# Nanobody substitutions against a bacterial protein tyrosine phosphatase

Target, a bacterial protein tyrosine phosphatase: MYREQLLFVCSRNQWRSPTAAALFDNSERYIAKSAGTSDSARIKITPGLINWADRIFVMEKRHTAILQRNYPDLIEGKSVIVLHISDDYQYQDPELIEILESRLAEYLE

Starting nanobody, numbered sequentially along the chain: QVQLVESGGGLVQAEGSLRLSCLVSGDRFSLASVGWYRQAPGKQREFVARITLFGGAIYADSVRGRFTISKDNSKKTLYLQMGSLQPEDTAVYYCRLSHMQEYWGQGTQVTVSS

The predicted pose of the binder on its target:
Amino acid sequence: MYREQLLFVCSRNQWRSPTAAALFDNSERYIAKSAGTSDSARIKITPGLINWADRIFVMEKRHTAILQRNYPDLIEGKSVIVLHISDDYQYQDPELIEILESRLAEYLE
Amino acid sequence: QVQLVESGGGLVQAEGSLRLSCLVSGDRFSLASVGWYRQAPGKQREFVARITLFGGAIYADSVRGRFTISKDNSKKTLYLQMGSLQPEDTAVYYCRLSHMQEYWGQGTQVTVSS
């Protein structure tokens, strides 16, 4: 059974993007992974992850710009959505979870 | 109107187990983010566990590995299986449902004696 593959991207992959991916643990419809754009990220973005993703969600517009600069051919054909979530939250902060659920509900079931 | 009714609380000895239930009236249960919070006397209410809109189970660090959240959409019931209970887990436990607005139960007391 196919599940849609979602990639969540922030800078360091410490707080926002791993929290977003955790929302989908045990999901029947989605598989989620996360990565960061920074060289110091816990899991750094790769061409393989970009190719794996059906949709990419980034936390801020600047993340889209970095992906477009570093992987222009891979990103040109991808759906990249900006969630506009600032770097004000720690991992699995309940407030962050509420914001993520609210914004992702516009795009997902 | 949505109503949430918790049950299953009580007095238990340290290292014991309890299972809390939250029965939700109305049609919104399967569409909602649902979870448990708790409040000890003199403290702020704190997050315990949540099942997200997308099926993920998320736990506070203090309970991860000891508590298990689950739900049964057909029975409109949210559960919290609490194991390895310690006196610090003593609190009123509240069920929370979030769909467009938030709803709370009246709470169920859990008391863990040493």

All structures and binding effects described here are computed predictions rather than measurements.

## 1. R50→K + T52→L

This CDR2 mutant is predicted to bind far worse than the starting design, which remains the template. In the template, R50 forms a salt bridge with target E98 and lies against I97, while T52 touches target L23 and hydrogen-bonds to its backbone. Lysine keeps the charge but offers fewer hydrogen bonds, and leucine trades a hydroxyl for bulk. Either could matter, but the mutant cannot be placed reliably.

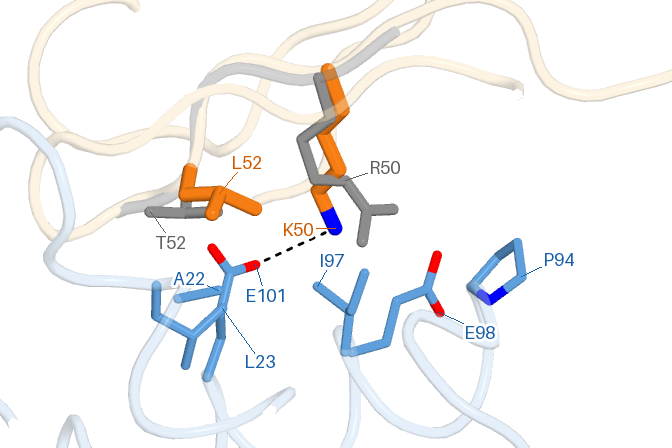
R50→K + T52→L near target L23, I97 and E98, with old side chains gray, new ones orange and target residues blue. These views use one predicted model apiece and draw its polar contacts as dashes; the text goes by what most predictions agree on, which may be fewer bonds.

## 2. L53→I + I58→F

The pair is predicted to improve binding and becomes the template. I53 keeps leucine's contact and backbone hydrogen bond with target E101. F58 still meets target Q92 and I97 but also reaches A22 and L23, so the ring plausibly covers this largely nonpolar patch better. Binder R50 gains a hydrogen bond to the target P94 backbone, while T52 and G56 lose theirs to the backbones of target L23 and D25, respectively.

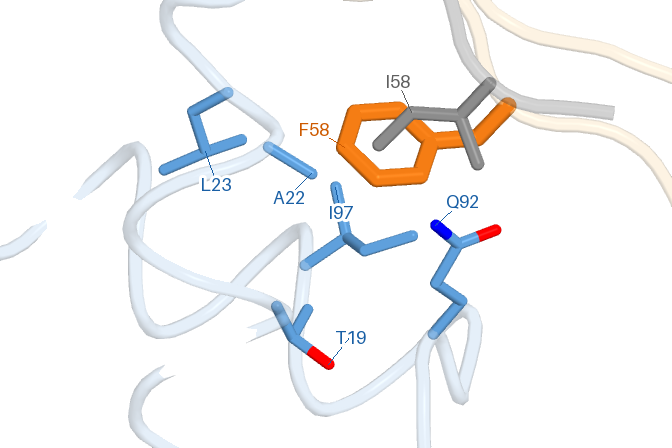
I58→F beside target A22, L23, Q92 and I97.

## 3. R50→Y + F58→Y

Predicted binding is strongly impaired, and the template stands. Tyrosine at 50 cannot form the salt bridge with target E98, and at 58 it may push a hydroxyl into mostly nonpolar surroundings. With no dependable model of the complex, both explanations are tentative.

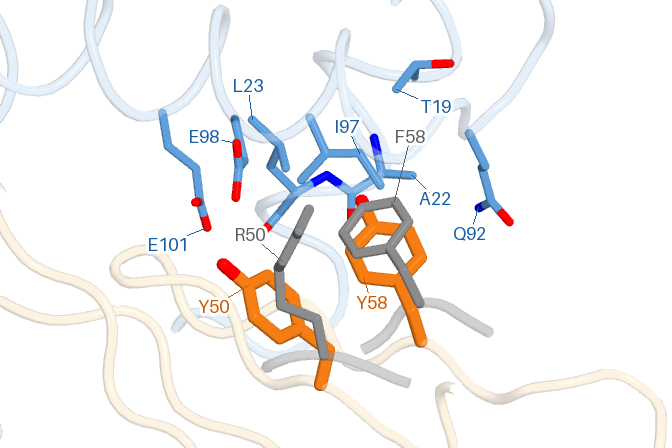
R50→Y + F58→Y near target L23, Q92, I97 and E98.

## 4. R50→S + F54→Y

This mutant is predicted to bind worse and is set aside. S50 makes no lasting contact, giving up arginine's bonds to target E98 and P94. In CDR2, Y54 retains phenylalanine's hydrophobic partners, target L23, F24, L104 and L108, but loses E101. The missing salt bridge is the likelier cost, although the substitutions are not separated.

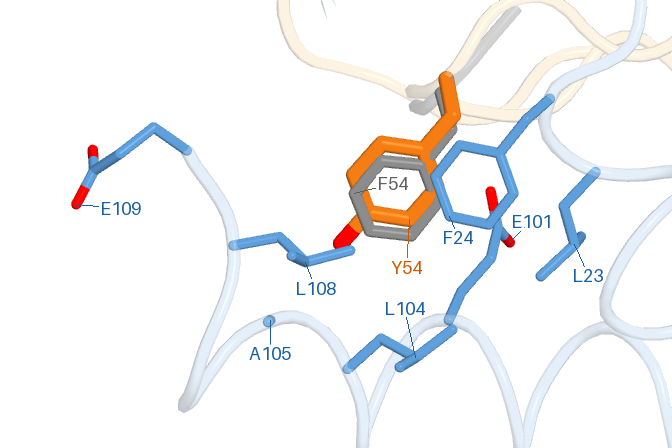
F54→Y among target L23, F24, E101, L104 and L108.

## 5. T52→G + S98→Y

These substitutions are predicted to impair binding, so neither is kept. T52 rests against target L23 and E101, whereas glycine only grazes E101, and binder S33 loses its hydrogen bond to that glutamate. Binder position 98, in CDR3, has no steady contact before or after. Removing the side chain at 52 may leave a gap or loosen the loop.

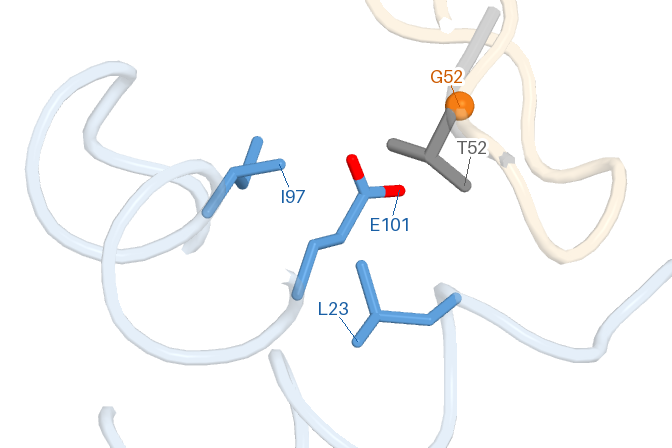
T52→G near target L23, I97 and E101.

## 6. T52→R + F54→Y

The mutant is predicted to bind much worse, leaving the template unchanged. No reliable binding arrangement emerges. Since Y54 still sits on the target in mutant 4, suspicion falls on arginine, which may be too long for threonine's space between target L23 and E101 despite its complementary charge.

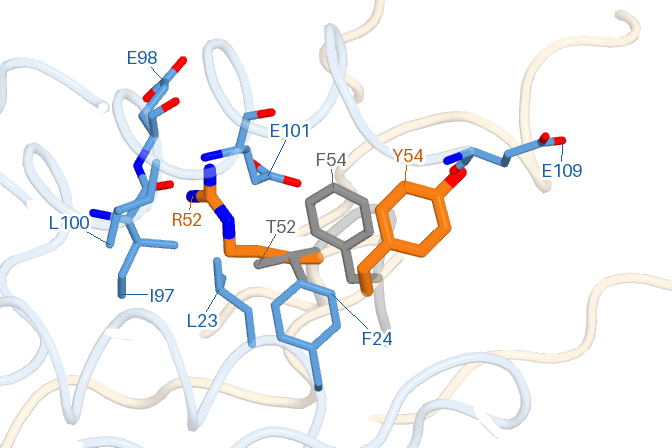
T52→R + F54→Y laid onto the template's pose, near target L23, F24 and E101.

## 7. G55→E + S98→T

Binding is predicted to improve, and both substitutions enter the template. In CDR2, E55 preserves glycine's backbone hydrogen bond to target loop residue N26 and adds side-chain contact with it. Binder R50 also settles against target E98. Binder T98, like the serine before it, makes no steady contact, so the added surface at 55 is the more visible explanation.

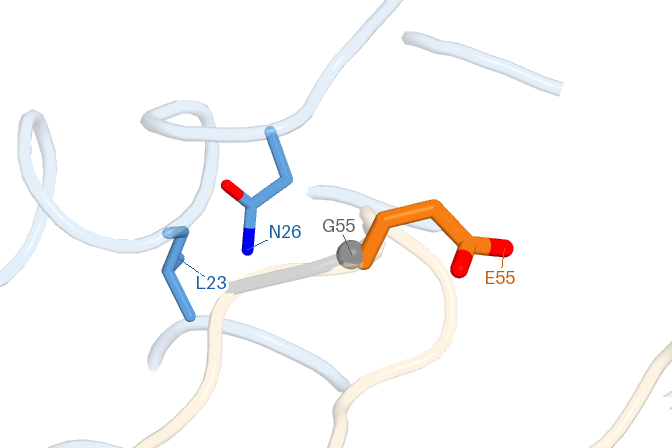
G55→E beside target L23 and N26.

## 8. T52→D + R96→N

A large impairment of binding is predicted, and the mutant is dropped. Its placement is uncertain, but the chemistry suggests a charge mismatch. Asparagine removes the salt bridge from CDR3 residue R96 to target E98, while aspartate brings a negative charge to a position bordering target E101.

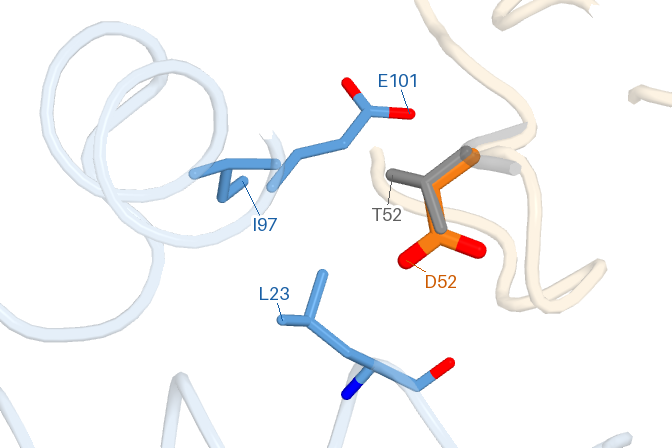
T52→D laid onto the template's pose, near target L23, I97 and E101.

## 9. S33→D + T52→G

This combination is predicted to bind far worse and is not kept. In CDR1, S33's hydrogen bond to target E101 gives way to a close approach of like charges. G52 again scarcely reaches E101, and framework residues F47 and R64 lose contact with target P94 and Q92, respectively. The penalty exceeds that of mutant 5, which shares G52, consistent with repulsion from D33.

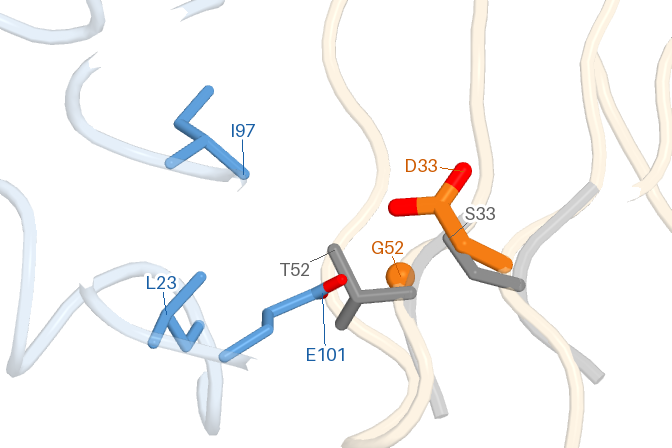
S33→D + T52→G near target L23, I97 and E101.

## 10. R50→H + G56→N

Together these are predicted to impair binding severely, so the template holds. H50 hydrogen-bonds to target E101 but gives up the E98 salt bridge. In CDR2, N56 replaces glycine's backbone pairing with target L23 by side-chain contact there and hydrogen bonds to N26 and the A22 backbone. Binder E55 loses its hold on N26. The new bonds apparently do not repay the lost ones.

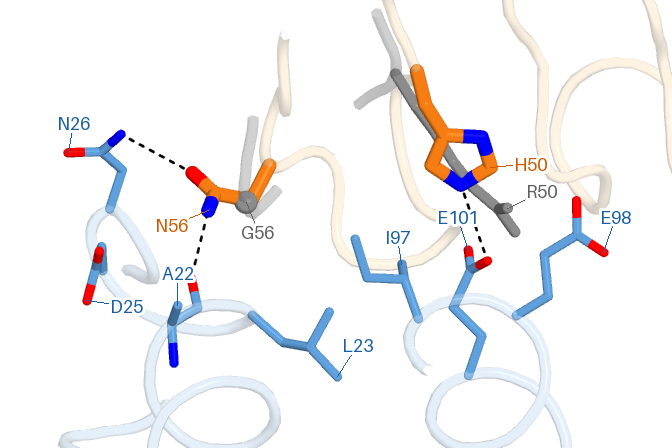
R50→H + G56→N near target A22, L23, N26, E98 and E101.

## 11. G56→D + F58→W

Far worse binding is predicted, and both substitutions are discarded. Glycine lets the loop approach the target L23 backbone, where aspartate might crowd it or repel nearby D25. Tryptophan may overfill phenylalanine's place. The model of the complex is too uncertain to distinguish these possibilities.

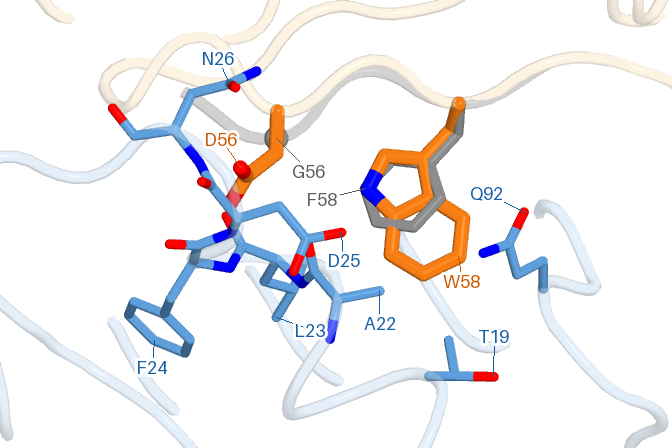
G56→D + F58→W laid onto the template's pose, near target A22, L23, D25 and Q92.

## 12. S33→Y

Alone, this substitution is predicted to impair binding greatly, and serine stays. The small serine hydrogen-bonds to target E101, whereas the mutant finds no convincing fit. Tyrosine also carries a hydroxyl, so its bulk is the probable obstacle.

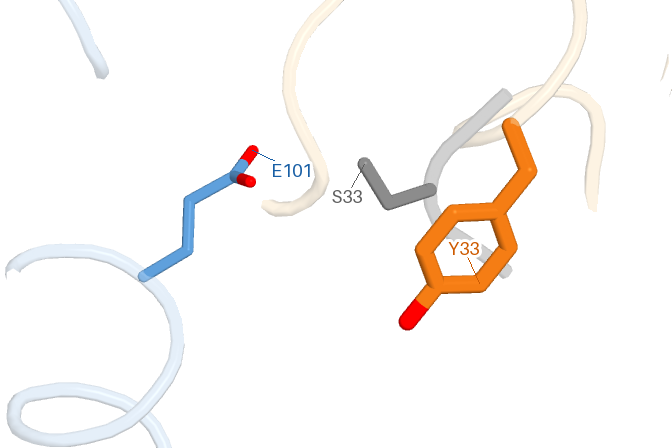
S33→Y beside target E101.

## 13. R50→L + F54→H

The mutant is predicted to bind much worse and does not replace the template. L50 touches target I97 but cannot pair with E98. H54 contacts target F24 and Y30, losing L23, E101, L104 and L108. A smaller, more polar ring seems poorly suited to the leucine-rich patch, though the lost salt bridge confounds the comparison.

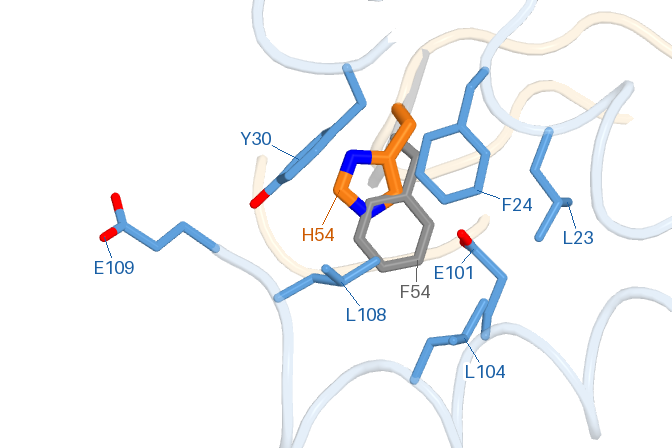
F54→H near target L23, F24, Y30, L104 and L108.

## 14. A57→Q

This single CDR2 substitution is predicted to improve binding and joins the template. Alanine and glutamine both merely brush target N26, and binder R50 loses some close contact with target E98. The contacts do not explain the gain.

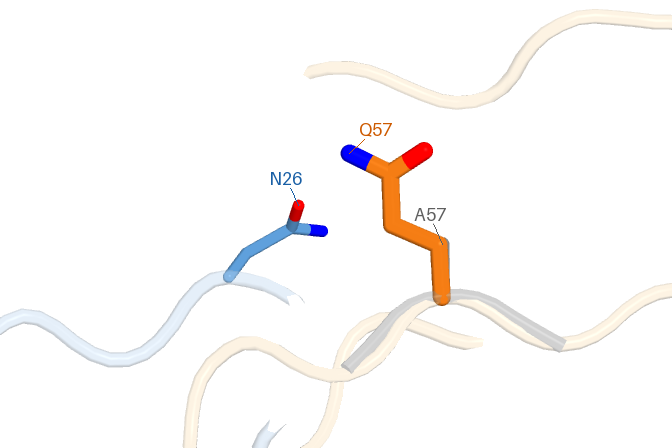
A57→Q beside target N26.

## 15. V34→W + T52→A

Predicted binding is essentially unchanged, so the template is retained. Position 34, in CDR1, has no steady target contact with either side chain. A52 loses target L23 but still rests against E101, while binder F54 loses its E101 contact. Unlike glycine, alanine keeps a methyl group, which may be enough here.

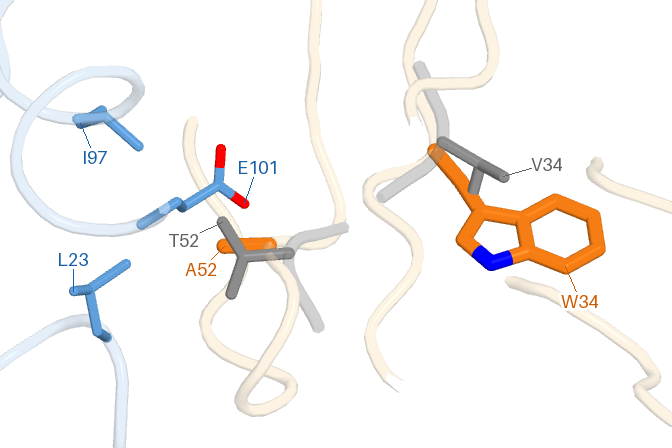
V34→W + T52→A, with target L23, I97 and E101.

## 16. S33→G + T52→A

This mutant is predicted to bind better, and both substitutions are kept. G33 gives up serine's hydrogen bond to target E101, while A52 stays against that residue. Binder R50 loses contact with target I97 but now forms salt bridges with both E98 and E101. Smaller neighbors may give the arginine room to do so. Mutant 15 shows no such gain with A52, hinting that G33 matters, although it is never tested alone.

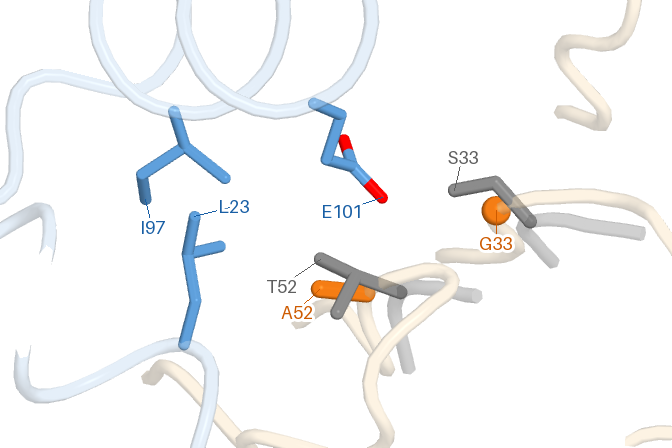
S33→G + T52→A near target L23, I97 and E101.

## The resulting design

Mutant 16 is the best overall, with a confidently modelled interface and far better predicted binding than the start. It carries S33→G + T52→A + L53→I + G55→E + A57→Q + I58→F + S98→T.

Final sequence: QVQLVESGGGLVQAEGSLRLSCLVSGDRFSLAGVGWYRQAPGKQREFVARIAIFEGQFYADSVRGRFTISKDNSKKTLYLQMGSLQPEDTAVYYCRLTHMQEYWGQGTQVTVSS

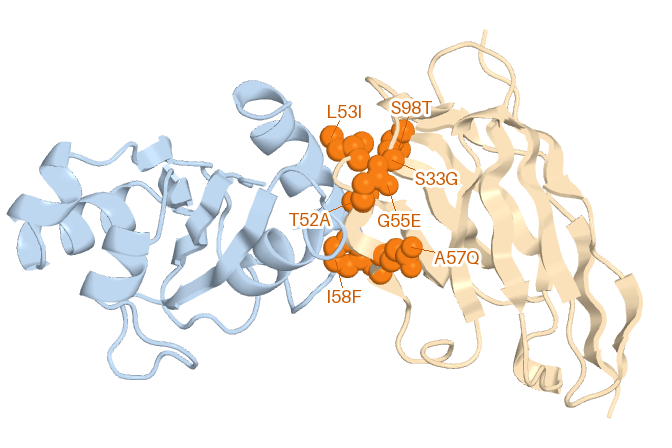
The final complex, with the target pale blue, the binder pale orange and side chains that differ from the start as orange spheres.

## What the predictions favor

The predictions favor positive charge facing the target's helical glutamates: binder R50 pairs with E98 and E101, and R96 with E98. Every mutant replacing either arginine is predicted to bind worse, though each also carries another substitution.

Nonpolar surfaces favor phenylalanine. Binder F54 covers target L23, F24, L104 and L108; F58 spans A22, L23, Q92 and I97; and framework F47 meets P94. More polar or larger rings at 54 and 58 appear only in mutants with poorer predicted binding.

CDR2 also binds through its backbone in the models, with I53 bonding to target E101, E55 to N26 and G56 to L23. Glycine is favored at 56, and glutamine at 57 for reasons that remain unclear.

Around target E101, the predictions favor small residues: glycine or serine at binder position 33, and alanine or threonine at 52. They argue against bulk or negative charge at either position, and against removing the side chain at 52 altogether.